# Side-chain replacements in an antibody against the RRM domain of mitochondrial escape protein 2

The surface covered by this antibody Fv lies on the RRM domain of mitochondrial escape protein 2 from Candida glabrata. It runs along a helix that begins with glutamates and ends with arginines, continues through a loop into a strand, and includes a neighboring isoleucine and histidine. All structures and binding effects described here were computed, and none was measured.

Target sequence: TTVIIKCQGPPLTEEEIYSLFRRYGTIIDIFPPNDTNKHFRVKYRSYRGAICAKNCVSGIEIHNTVLHLQYENV

Starting antibody: VH: EVQLVESGGGLVQPGGSLRLSCATSGYTNSPYGPHWVRQAPGKGLEWVASIEHLFLEANYNQRFKGRFTISLDKSKRTAYLQMNSLRAEDTAVYYCASERRYYLDYWGQGTLVTVSS VL: DIQMTQSPSSLSASVGDRVTITCRASQSVDFDGEDLLHWYQQKPGKAPKVLISYASSLQSGVPSRFSGSGSGTDFTLTISSLQPEDFATYYCQHERNYIFTFGQGTKVEIK

Co-folded model of the target and the binder:
Amino acid sequence: TTVIIKCQGPPLTEEEIYSLFRRYGTIIDIFPPNDTNKHFRVKYRSYRGAICAKNCVSGIEIHNTVLHLQYENV
Amino acid sequence: EVQLVESGGGLVQPGGSLRLSCATSGYTNSPYGPHWVRQAPGKGLEWVASIEHLFLEANYNQRFKGRFTISLDKSKRTAYLQMNSLRAEDTAVYYCASERRYYLDYWGQGTLVTVSS
Amino acid sequence: DIQMTQSPSSLSASVGDRVTITCRASQSVDFDGEDLLHWYQQKPGKAPKVLISYASSLQSGVPSRFSGSGSGTDFTLTISSLQPEDFATYYCQHERNYIFTFGQGTKVEIK
Repeated sequence: TTVIIKCQGPPLTEEEIYSLFRRYGTIIDIFPPNDTNKHFRVKYRSYRGAICAKNCVSGIEIHNTVLHLQYENV
Repeated sequence: EVQLVESGGGLVQPGGSLRLSCATSGYTNSPYGPHWVRQAPGKGLEWVASIEHLFLEANYNQRFKGRFTISLDKSKRTAYLQMNSLRAEDTAVYYCASERRYYLDYWGQGTLVTVSS
Repeated sequence: DIQMTQSPSSLSASVGDRVTITCRASQSVDFDGEDLLHWYQQKPGKAPKVLISYASSLQSGVPSRFSGSGSGTDFTLTISSLQPEDFATYYCQHERNYIFTFGQGTKVEIK
């Protein structure tokens, strides 16, 4: 139930990610980018939170950054 | 570790104003918020306000009816609480605190505001 | 706005006693399948410290004698064997739509 958040433009901070994504479901964890995963990942309690986030946010421009969301498949 | 340091408290006459500051620091920046929470002598905790980082939108406890304004200077990592039209019942220790997803995990030491004639 | 009511407002107990504190919300605190209800301990002259998050998750470094239970609107903080350092005031807290609400507090005193 994790969503990958790809920023096209200036990256958002973890605080900004939390501020935006907390409204779509209960956030269990936020994983910042690292050497292996270049994008923020947000883990929701349920898949419905992830679905709401993707449906509402993917493709939206916030400030000068366009957000592209994908579900994490493993 | 996140550290929060409040300042700006003191003695003020009823009807007066004070501006409180909350400076935050720390390596992990798990700092959603900050929030302001107050506690009158011998009383419980009372949430006052918070501000979010994306749009700088503020949230307030309705009990203060527009007398208090929270703001955030992201570049200085400092939040402010402007308190106007102060009353005796606003006498309290004012804490700032950081949020860890829906609860407040790091708190400052508090700053005392005394409103007395 | 949601109201958070704790019971009792105060209690007296001896070291070794089992202590139970309740918190009742005027509306369910569930959000997306998670109870957003948290417990804090505050000692005189100190800032509060979170003990339990999400109704039952014990914070790191908090002794196992502390536990939380409940769901929806009714929650309980239990101290299985009260220790001298546990004499403090305890608060429950919930967040809804960015608004934080604390219960009025429960003071635990030595008998």

Residues marked HC or LC belong to the antibody's heavy or light chain, and unmarked residues belong to the target. Numbering is sequential along each chain. Every candidate was built from the current lead, the best design up to that point, and compared with it.

## LC Asp32 to Leu

Replacing LC Asp32 with Leu in CDR-L1 was expected to hurt binding. The aspartate had rested against Gly25 and Thr26, hydrogen bonding to the Thr26 backbone and to Ser46. Leucine, which has no polar side-chain atoms, only grazed Tyr24 and Gly25, and neighboring LC Phe31 lost its backbone hydrogen bond to Thr26. This loop seemed to suit a polar partner, and the starting design remained the current lead.

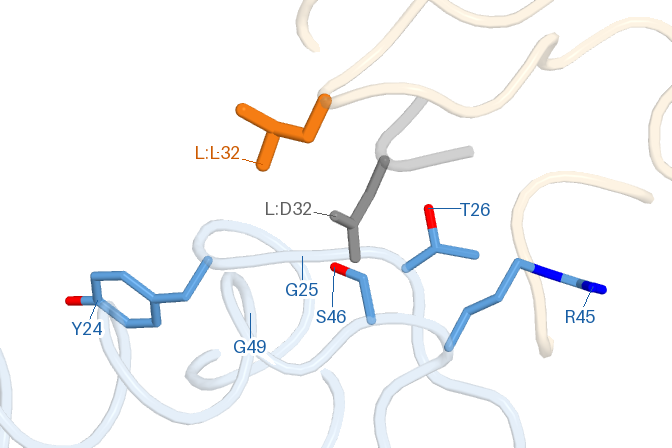
LC Asp32 to Leu near Gly25, Thr26 and Ser46, with the old side chain gray, the new one orange and target residues blue. The close-ups each come from a single predicted structure, whose polar contacts are dashed; the text goes by what most predictions agree on, which may be fewer bonds.

## HC Arg101 to Tyr and LC Asp32 to Asn

Together, HC Arg101 to Tyr and LC Asp32 to Asn were computed to be about neutral. In CDR-H3, the tyrosine gave up arginine's salt bridge with Asp29 but spread its packing to Ile28 and Ile30, hydrogen bonding to Asp29 and the Ile30 backbone. The asparagine lost aspartate's hydrogen bonds and made only glancing contact. A gain may have offset a loss, though the pairing left that unresolved. Neither replacement was kept.

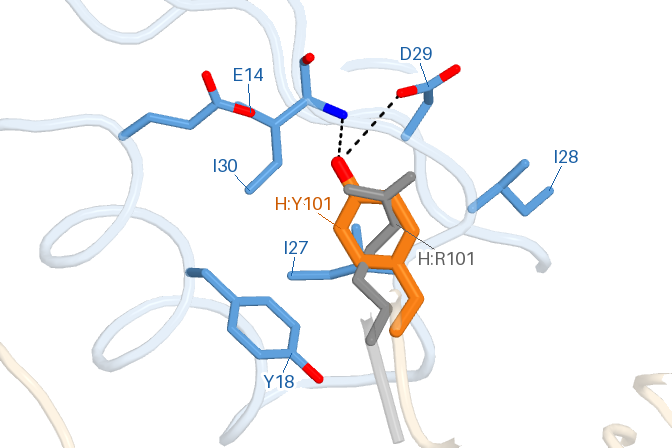
HC Arg101 to Tyr beside Tyr18, Ile27, Ile28, Asp29 and Ile30.

## LC Tyr98 to Glu

LC Tyr98 to Glu, in CDR-L3, was expected to help. The tyrosine had simply leaned on Arg22, whereas glutamate formed a salt bridge with it. HC Glu99 and LC Glu95 already paired with that arginine, whose broad, positively charged tip apparently had room for another acid. This candidate became the current lead.

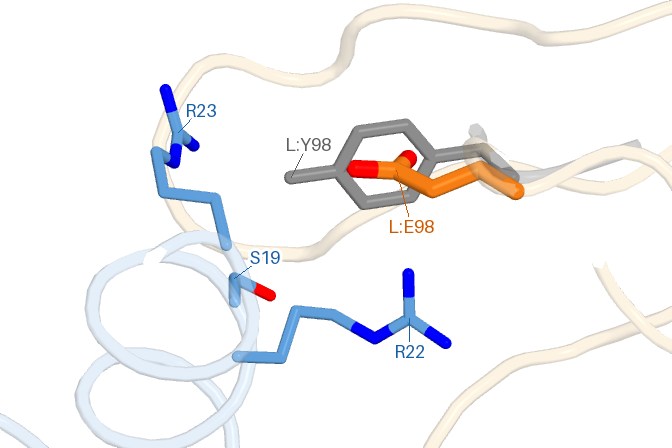
LC Tyr98 to Glu beside Ser19, Arg22 and Arg23.

## HC Tyr32 to Asp and LC Glu98 to Gly

The candidate combining HC Tyr32 to Asp with LC Glu98 to Gly was computed to be unfavorable. The CDR-H1 tyrosine had hydrogen bonded to Glu14 and lain against Glu14, Glu15 and Tyr18. Aspartate barely reached Glu15 and brought negative charge to an acidic patch, while glycine removed the new salt bridge with Arg22. Either loss could have mattered, and both replacements were dropped.

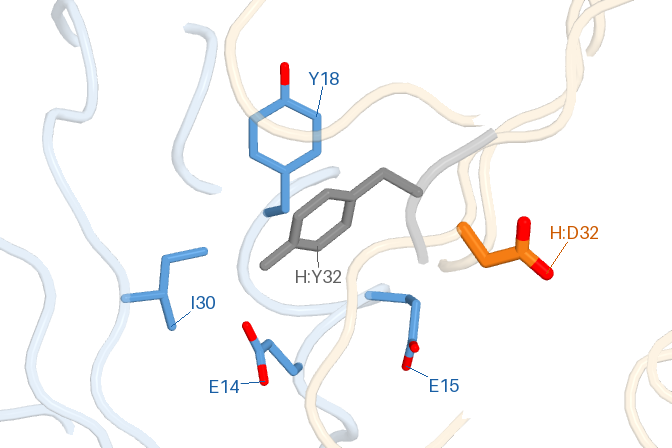
HC Tyr32 to Asp near Glu14, Glu15 and Tyr18.

## HC Tyr32 to Phe and LC Asp32 to Lys

Pairing HC Tyr32 to Phe with LC Asp32 to Lys was expected to hurt greatly. The complex could not be modelled reliably, so the new contacts were unknown. Phenylalanine lacks the hydroxyl available for bonding to Glu14, and lysine reversed a charge close to Arg45. Both were plausible liabilities, and the current lead stood.

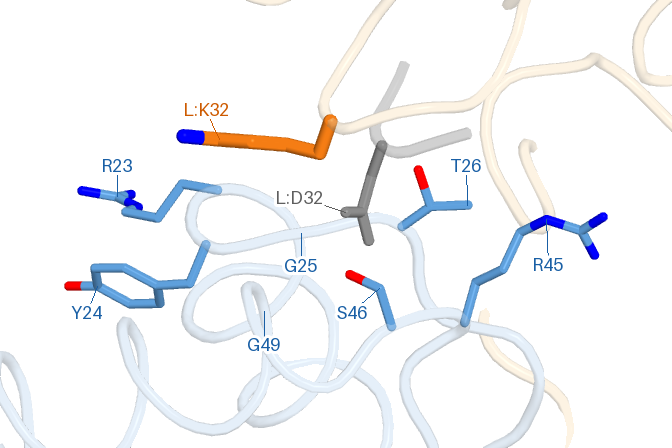
LC Asp32 to Lys near Gly25, Thr26, Arg45 and Ser46.

## HC Ser30 to Pro

Changing HC Ser30 to Pro in CDR-H1 was expected to make little difference. Serine's hydrogen bond to Glu15 gave way to packing by the proline ring on the same residue. The two interactions appeared roughly interchangeable, and the serine stayed.

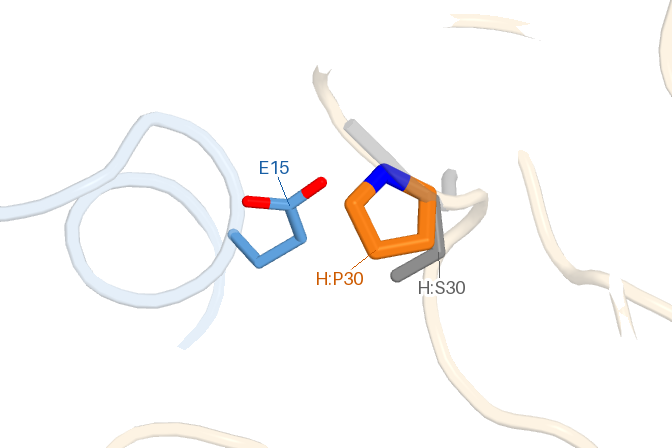
HC Ser30 to Pro beside Glu15.

## HC Glu99 to Gln and LC Phe31 to Trp

HC Glu99 to Gln with LC Phe31 to Trp was computed to be unfavorable. In CDR-H3, the neutral glutamine still hydrogen bonded to Tyr18 but lost the packing there and the salt bridge with Arg22. The larger tryptophan lay on Arg23 and Gly25, giving up phenylalanine's packing and backbone hydrogen bond at Thr26. Lost charge pairing, a shifted ring or both may have been responsible. The candidate was set aside.

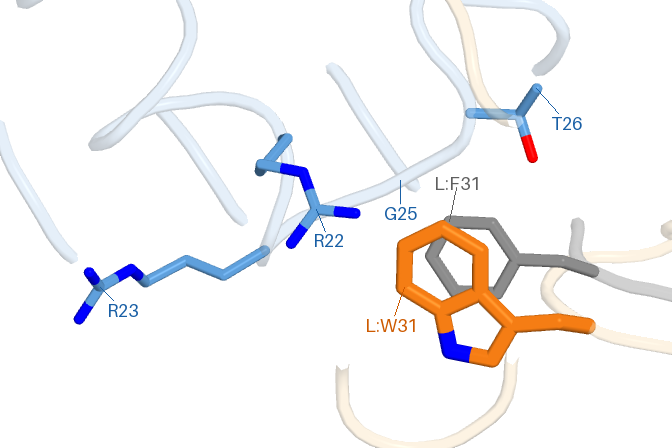
LC Phe31 to Trp beside Arg22, Arg23, Gly25 and Thr26.

## HC Tyr32 to Ile and HC Arg101 to Asn

The next candidate, carrying HC Tyr32 to Ile and HC Arg101 to Asn, was expected to hurt binding. Isoleucine kept contact with Glu15 and Tyr18 but no longer engaged Glu14. The short asparagine brushed Tyr18, Ile27 and Ile28 and lost the salt bridge with Asp29. Each replacement thus abandoned an acidic partner, which probably contributed, and neither was retained.

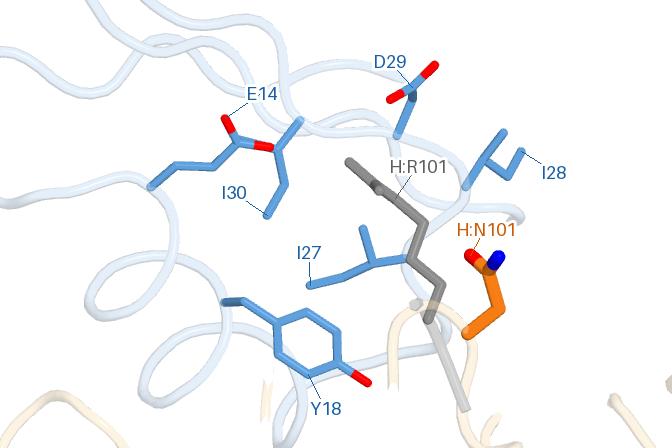
HC Arg101 to Asn near Tyr18, Ile27, Ile28 and Asp29.

## HC Phe55 to Asp and HC Tyr102 to Lys

HC Phe55 to Asp together with HC Tyr102 to Lys was computed to be strongly unfavorable, and no dependable binding arrangement emerged. The CDR-H2 phenylalanine had covered Ile62 and His63, a nonpolar contact that aspartate would be poorly suited to make. The CDR-H3 tyrosine had lain on Arg22 and Thr26 and hydrogen bonded to the Gly25 and Ile27 backbone. The cost could not be divided between the two replacements, and both were discarded.

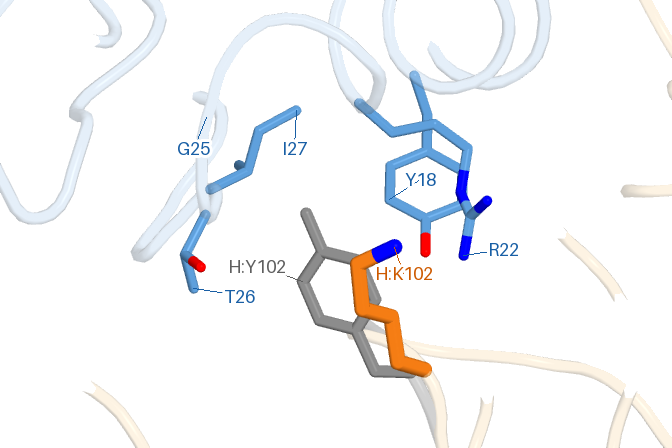
HC Tyr102 to Lys, laid onto the earlier design's pose, near Tyr18, Arg22, Gly25, Thr26 and Ile27.

## HC His53 to Lys and LC Glu95 to Trp

Combining HC His53 to Lys with LC Glu95 to Trp was expected to hurt severely. In CDR-H2, lysine gained a salt bridge with Glu15 but lost histidine's backbone hydrogen bond to Ser19, and HC Phe55 came off His63. In CDR-L3, tryptophan exchanged a salt bridge with Arg22 for packing alone. The new charge pair was apparently too little to cover these losses, so the current lead was unchanged.

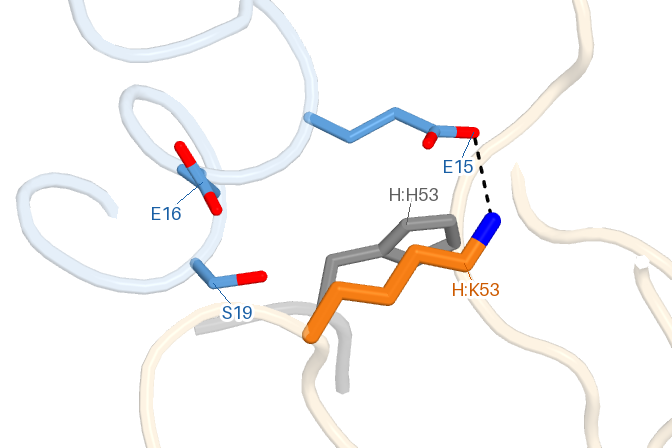
HC His53 to Lys beside Glu15, Glu16 and Ser19.

## LC Phe31 to Leu

On its own, LC Phe31 to Leu was computed to be highly unfavorable. Leucine preserved the backbone hydrogen bond to Thr26 but not the packing on Gly25 and Thr26, and LC Asp32 also lost its hold on Thr26. Glycine leaves the backbone exposed, and a flat ring of phenylalanine's size may fit there better than a branched chain. The phenylalanine stayed.

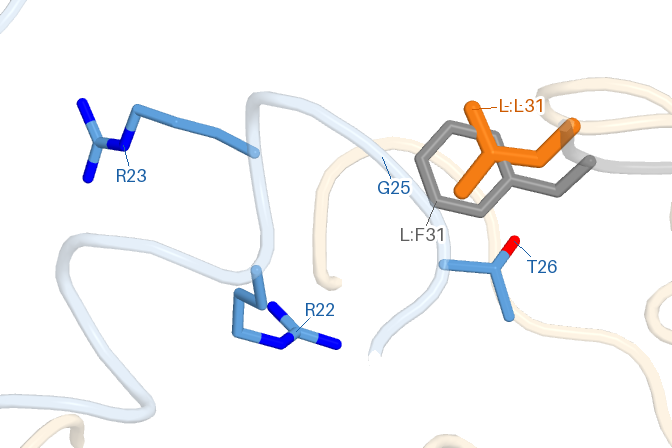
LC Phe31 to Leu near Arg22, Arg23, Gly25 and Thr26.

## HC Leu54 to Asn

HC Leu54 to Asn, in CDR-H2, was expected to hurt badly, and the antibody could no longer be placed with confidence. Leucine had nestled among Glu16, Leu20, Ile62 and His63, with its backbone hydrogen bonded to His63. Asparagine is similar in size but polar, which suggested that this site needed hydrophobic character. The replacement was rejected.

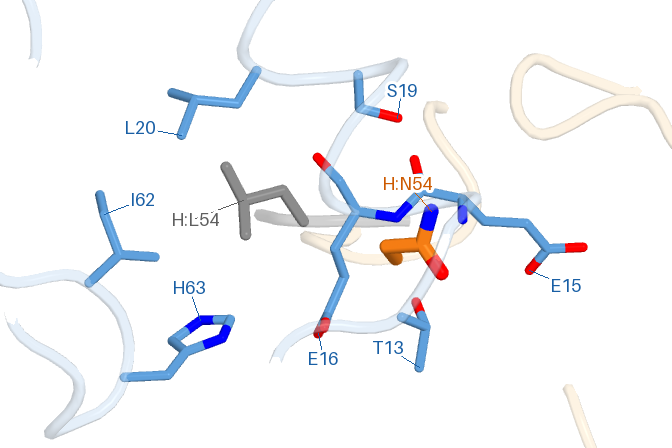
HC Leu54 to Asn among Glu16, Leu20, Ile62 and His63.

## HC Glu99 to Trp

Replacing HC Glu99 with Trp was computed to be unfavorable. The indole lay against Tyr18 but supplied neither the hydrogen bond to it nor the salt bridge with Arg22. HC Tyr102 also lost its backbone bond to Tyr18, and LC Phe31 and LC Asp32 stopped packing on Thr26. As with the glutamine candidate, the result pointed to a need for an acid here, and the glutamate was kept.

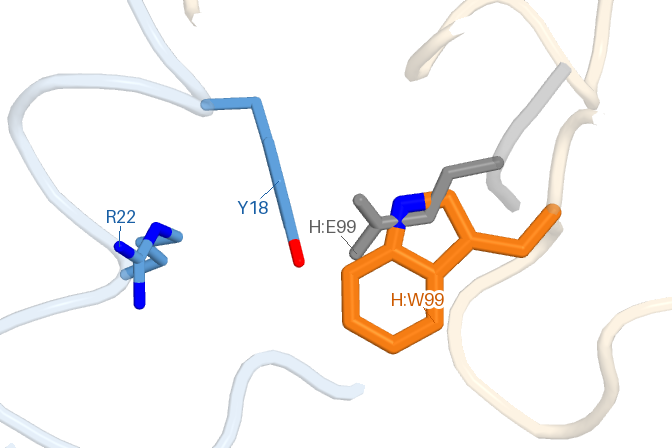
HC Glu99 to Trp beside Tyr18 and Arg22.

## HC Arg100 to Phe and HC Tyr102 to Arg

Two CDR-H3 replacements, HC Arg100 to Phe and HC Tyr102 to Arg, were together expected to help. HC Arg100 had made no lasting contact, whereas phenylalanine settled on Tyr18 and Ile27. HC Arg102 gave up tyrosine's contacts with Gly25, Thr26 and Ile27, but lay along Arg22 and hydrogen bonded to its backbone despite their like charges. Nearby, LC Tyr54 gained contact with Thr26 as LC Phe31 lost it.

New nonpolar packing was a plausible benefit, and the glutamates around Arg22 may have softened the repulsion. Neither replacement was tested alone, however. Both entered the current lead.

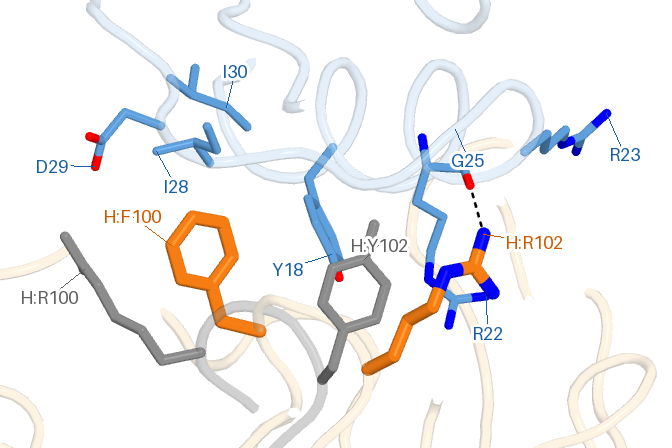
HC Arg100 to Phe and HC Tyr102 to Arg near Tyr18, Arg22, Gly25 and Ile30.

## HC Phe55 to Lys and LC Phe31 to Pro

HC Phe55 to Lys with LC Phe31 to Pro was computed to be very unfavorable and yielded no trustworthy complex. The candidate removed both the ring on Ile62 and His63 and the ring on Gly25, and proline may also have strained CDR-L1. This echoed the earlier results at both positions without showing which mattered more. Neither replacement was carried forward.

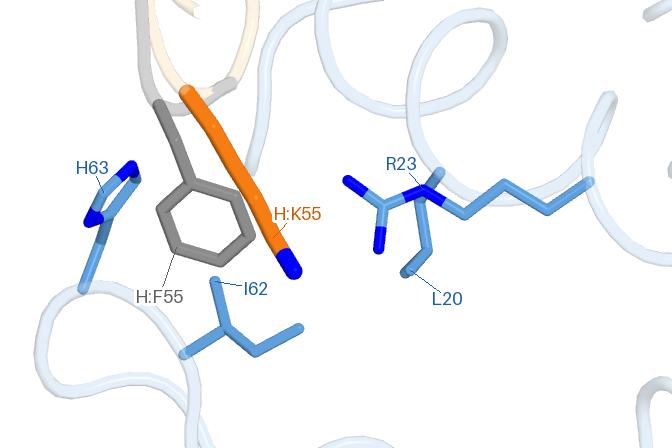
HC Phe55 to Lys, laid onto the earlier design's pose, near Leu20, Arg23, Ile62 and His63.

## HC Pro31 to Phe

In CDR-H1, HC Pro31 to Phe was expected to help. Both side chains only skimmed Glu15, so direct contact did not explain the result. Framework residue HC Arg77 gained a salt bridge with Glu15 while HC Ser30 lost its contacts there, hinting that removing the proline let the loop resettle. This candidate became the current lead.

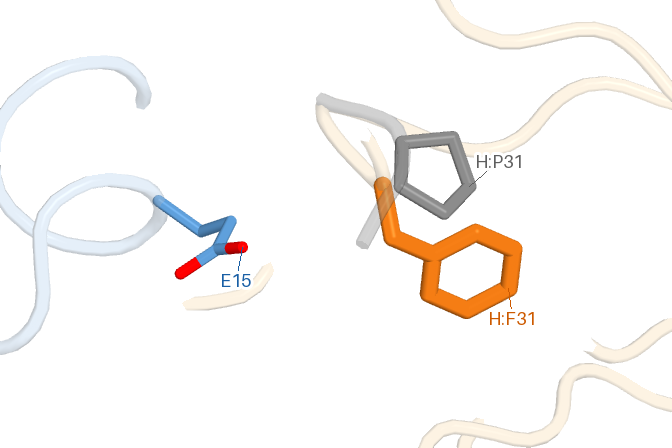
HC Pro31 to Phe near Glu15.

## HC Arg101 to Leu and LC Asp32 to Ser

HC Arg101 to Leu alongside LC Asp32 to Ser was computed to be unfavorable. Leucine kept the backbone hydrogen bond to Tyr18 and touched Ile27, but lost the salt bridge with Asp29 and the bond to the Ile28 backbone. Serine made only faint contact, whereas the aspartate in this lead had hydrogen bonded to Thr26 and paired with Arg48. Polar losses on both chains were the likely cause, and the current lead was retained.

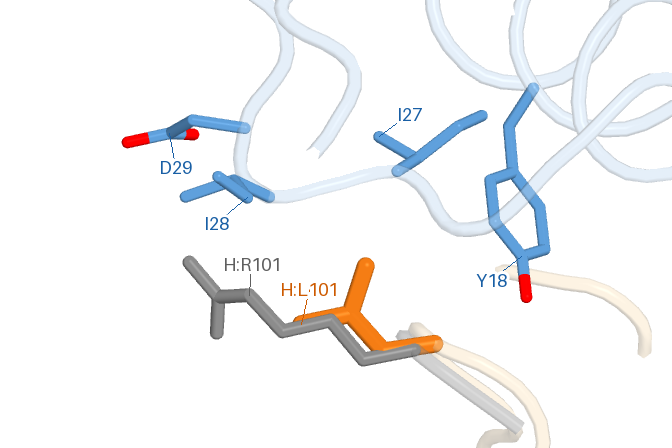
HC Arg101 to Leu beside Tyr18, Ile27, Ile28 and Asp29.

## The resulting antibody

The best design carried LC Tyr98 to Glu, HC Arg100 to Phe, HC Tyr102 to Arg and HC Pro31 to Phe. Its predicted binding was far more favorable than that of the starting antibody, and its interface was modelled with confidence.

Final antibody: VH: EVQLVESGGGLVQPGGSLRLSCATSGYTNSFYGPHWVRQAPGKGLEWVASIEHLFLEANYNQRFKGRFTISLDKSKRTAYLQMNSLRAEDTAVYYCASEFRRYLDYWGQGTLVTVSS VL: DIQMTQSPSSLSASVGDRVTITCRASQSVDFDGEDLLHWYQQKPGKAPKVLISYASSLQSGVPSRFSGSGSGTDFTLTISSLQPEDFATYYCQHERNEIFTFGQGTKVEIK

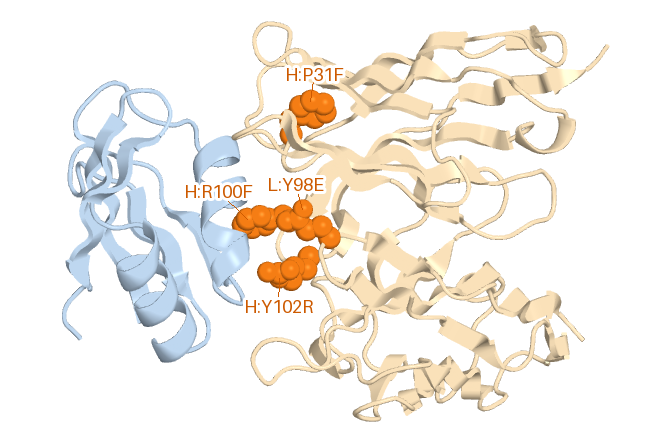
The whole final complex, with the target pale blue, the antibody pale orange and the side chains that differ from the start as orange spheres.

## What the predictions favored against this target

Around Arg22, the predictions favored acids at HC 99, LC 95 and LC 98. The acidic end of the helix was met by HC Tyr32 on Glu14 and by framework residues HC Arg77 and HC Lys74 on Glu15 and Glu16. Asp29 suited a long hydrogen-bond donor at HC 101, with arginine retained and tyrosine a possible alternative. Aspartate was preferred at LC 32, facing Thr26 and Arg48, although asparagine was tolerated in one pairing.

Nonpolar contacts completed the interface, with HC Leu54 against Leu20 and Ile62, HC Phe55 over Ile62 and His63, and LC Phe31 on Gly25. HC Phe100, finally resting on Tyr18 and Ile30, was favored jointly with HC Arg102, and HC Phe31 seemed to act indirectly.

The predictions argued against polar or charged side chains at HC 54 and HC 55, against replacing the LC Phe31 ring, and against trading the acids around Arg22 for bulk. Evidence was clearest for HC 54, HC 99, LC 31, LC 32 and LC 98, each changed alone, while the preferences at HC 32, HC 55, HC 101 and LC 95 rested on paired replacements.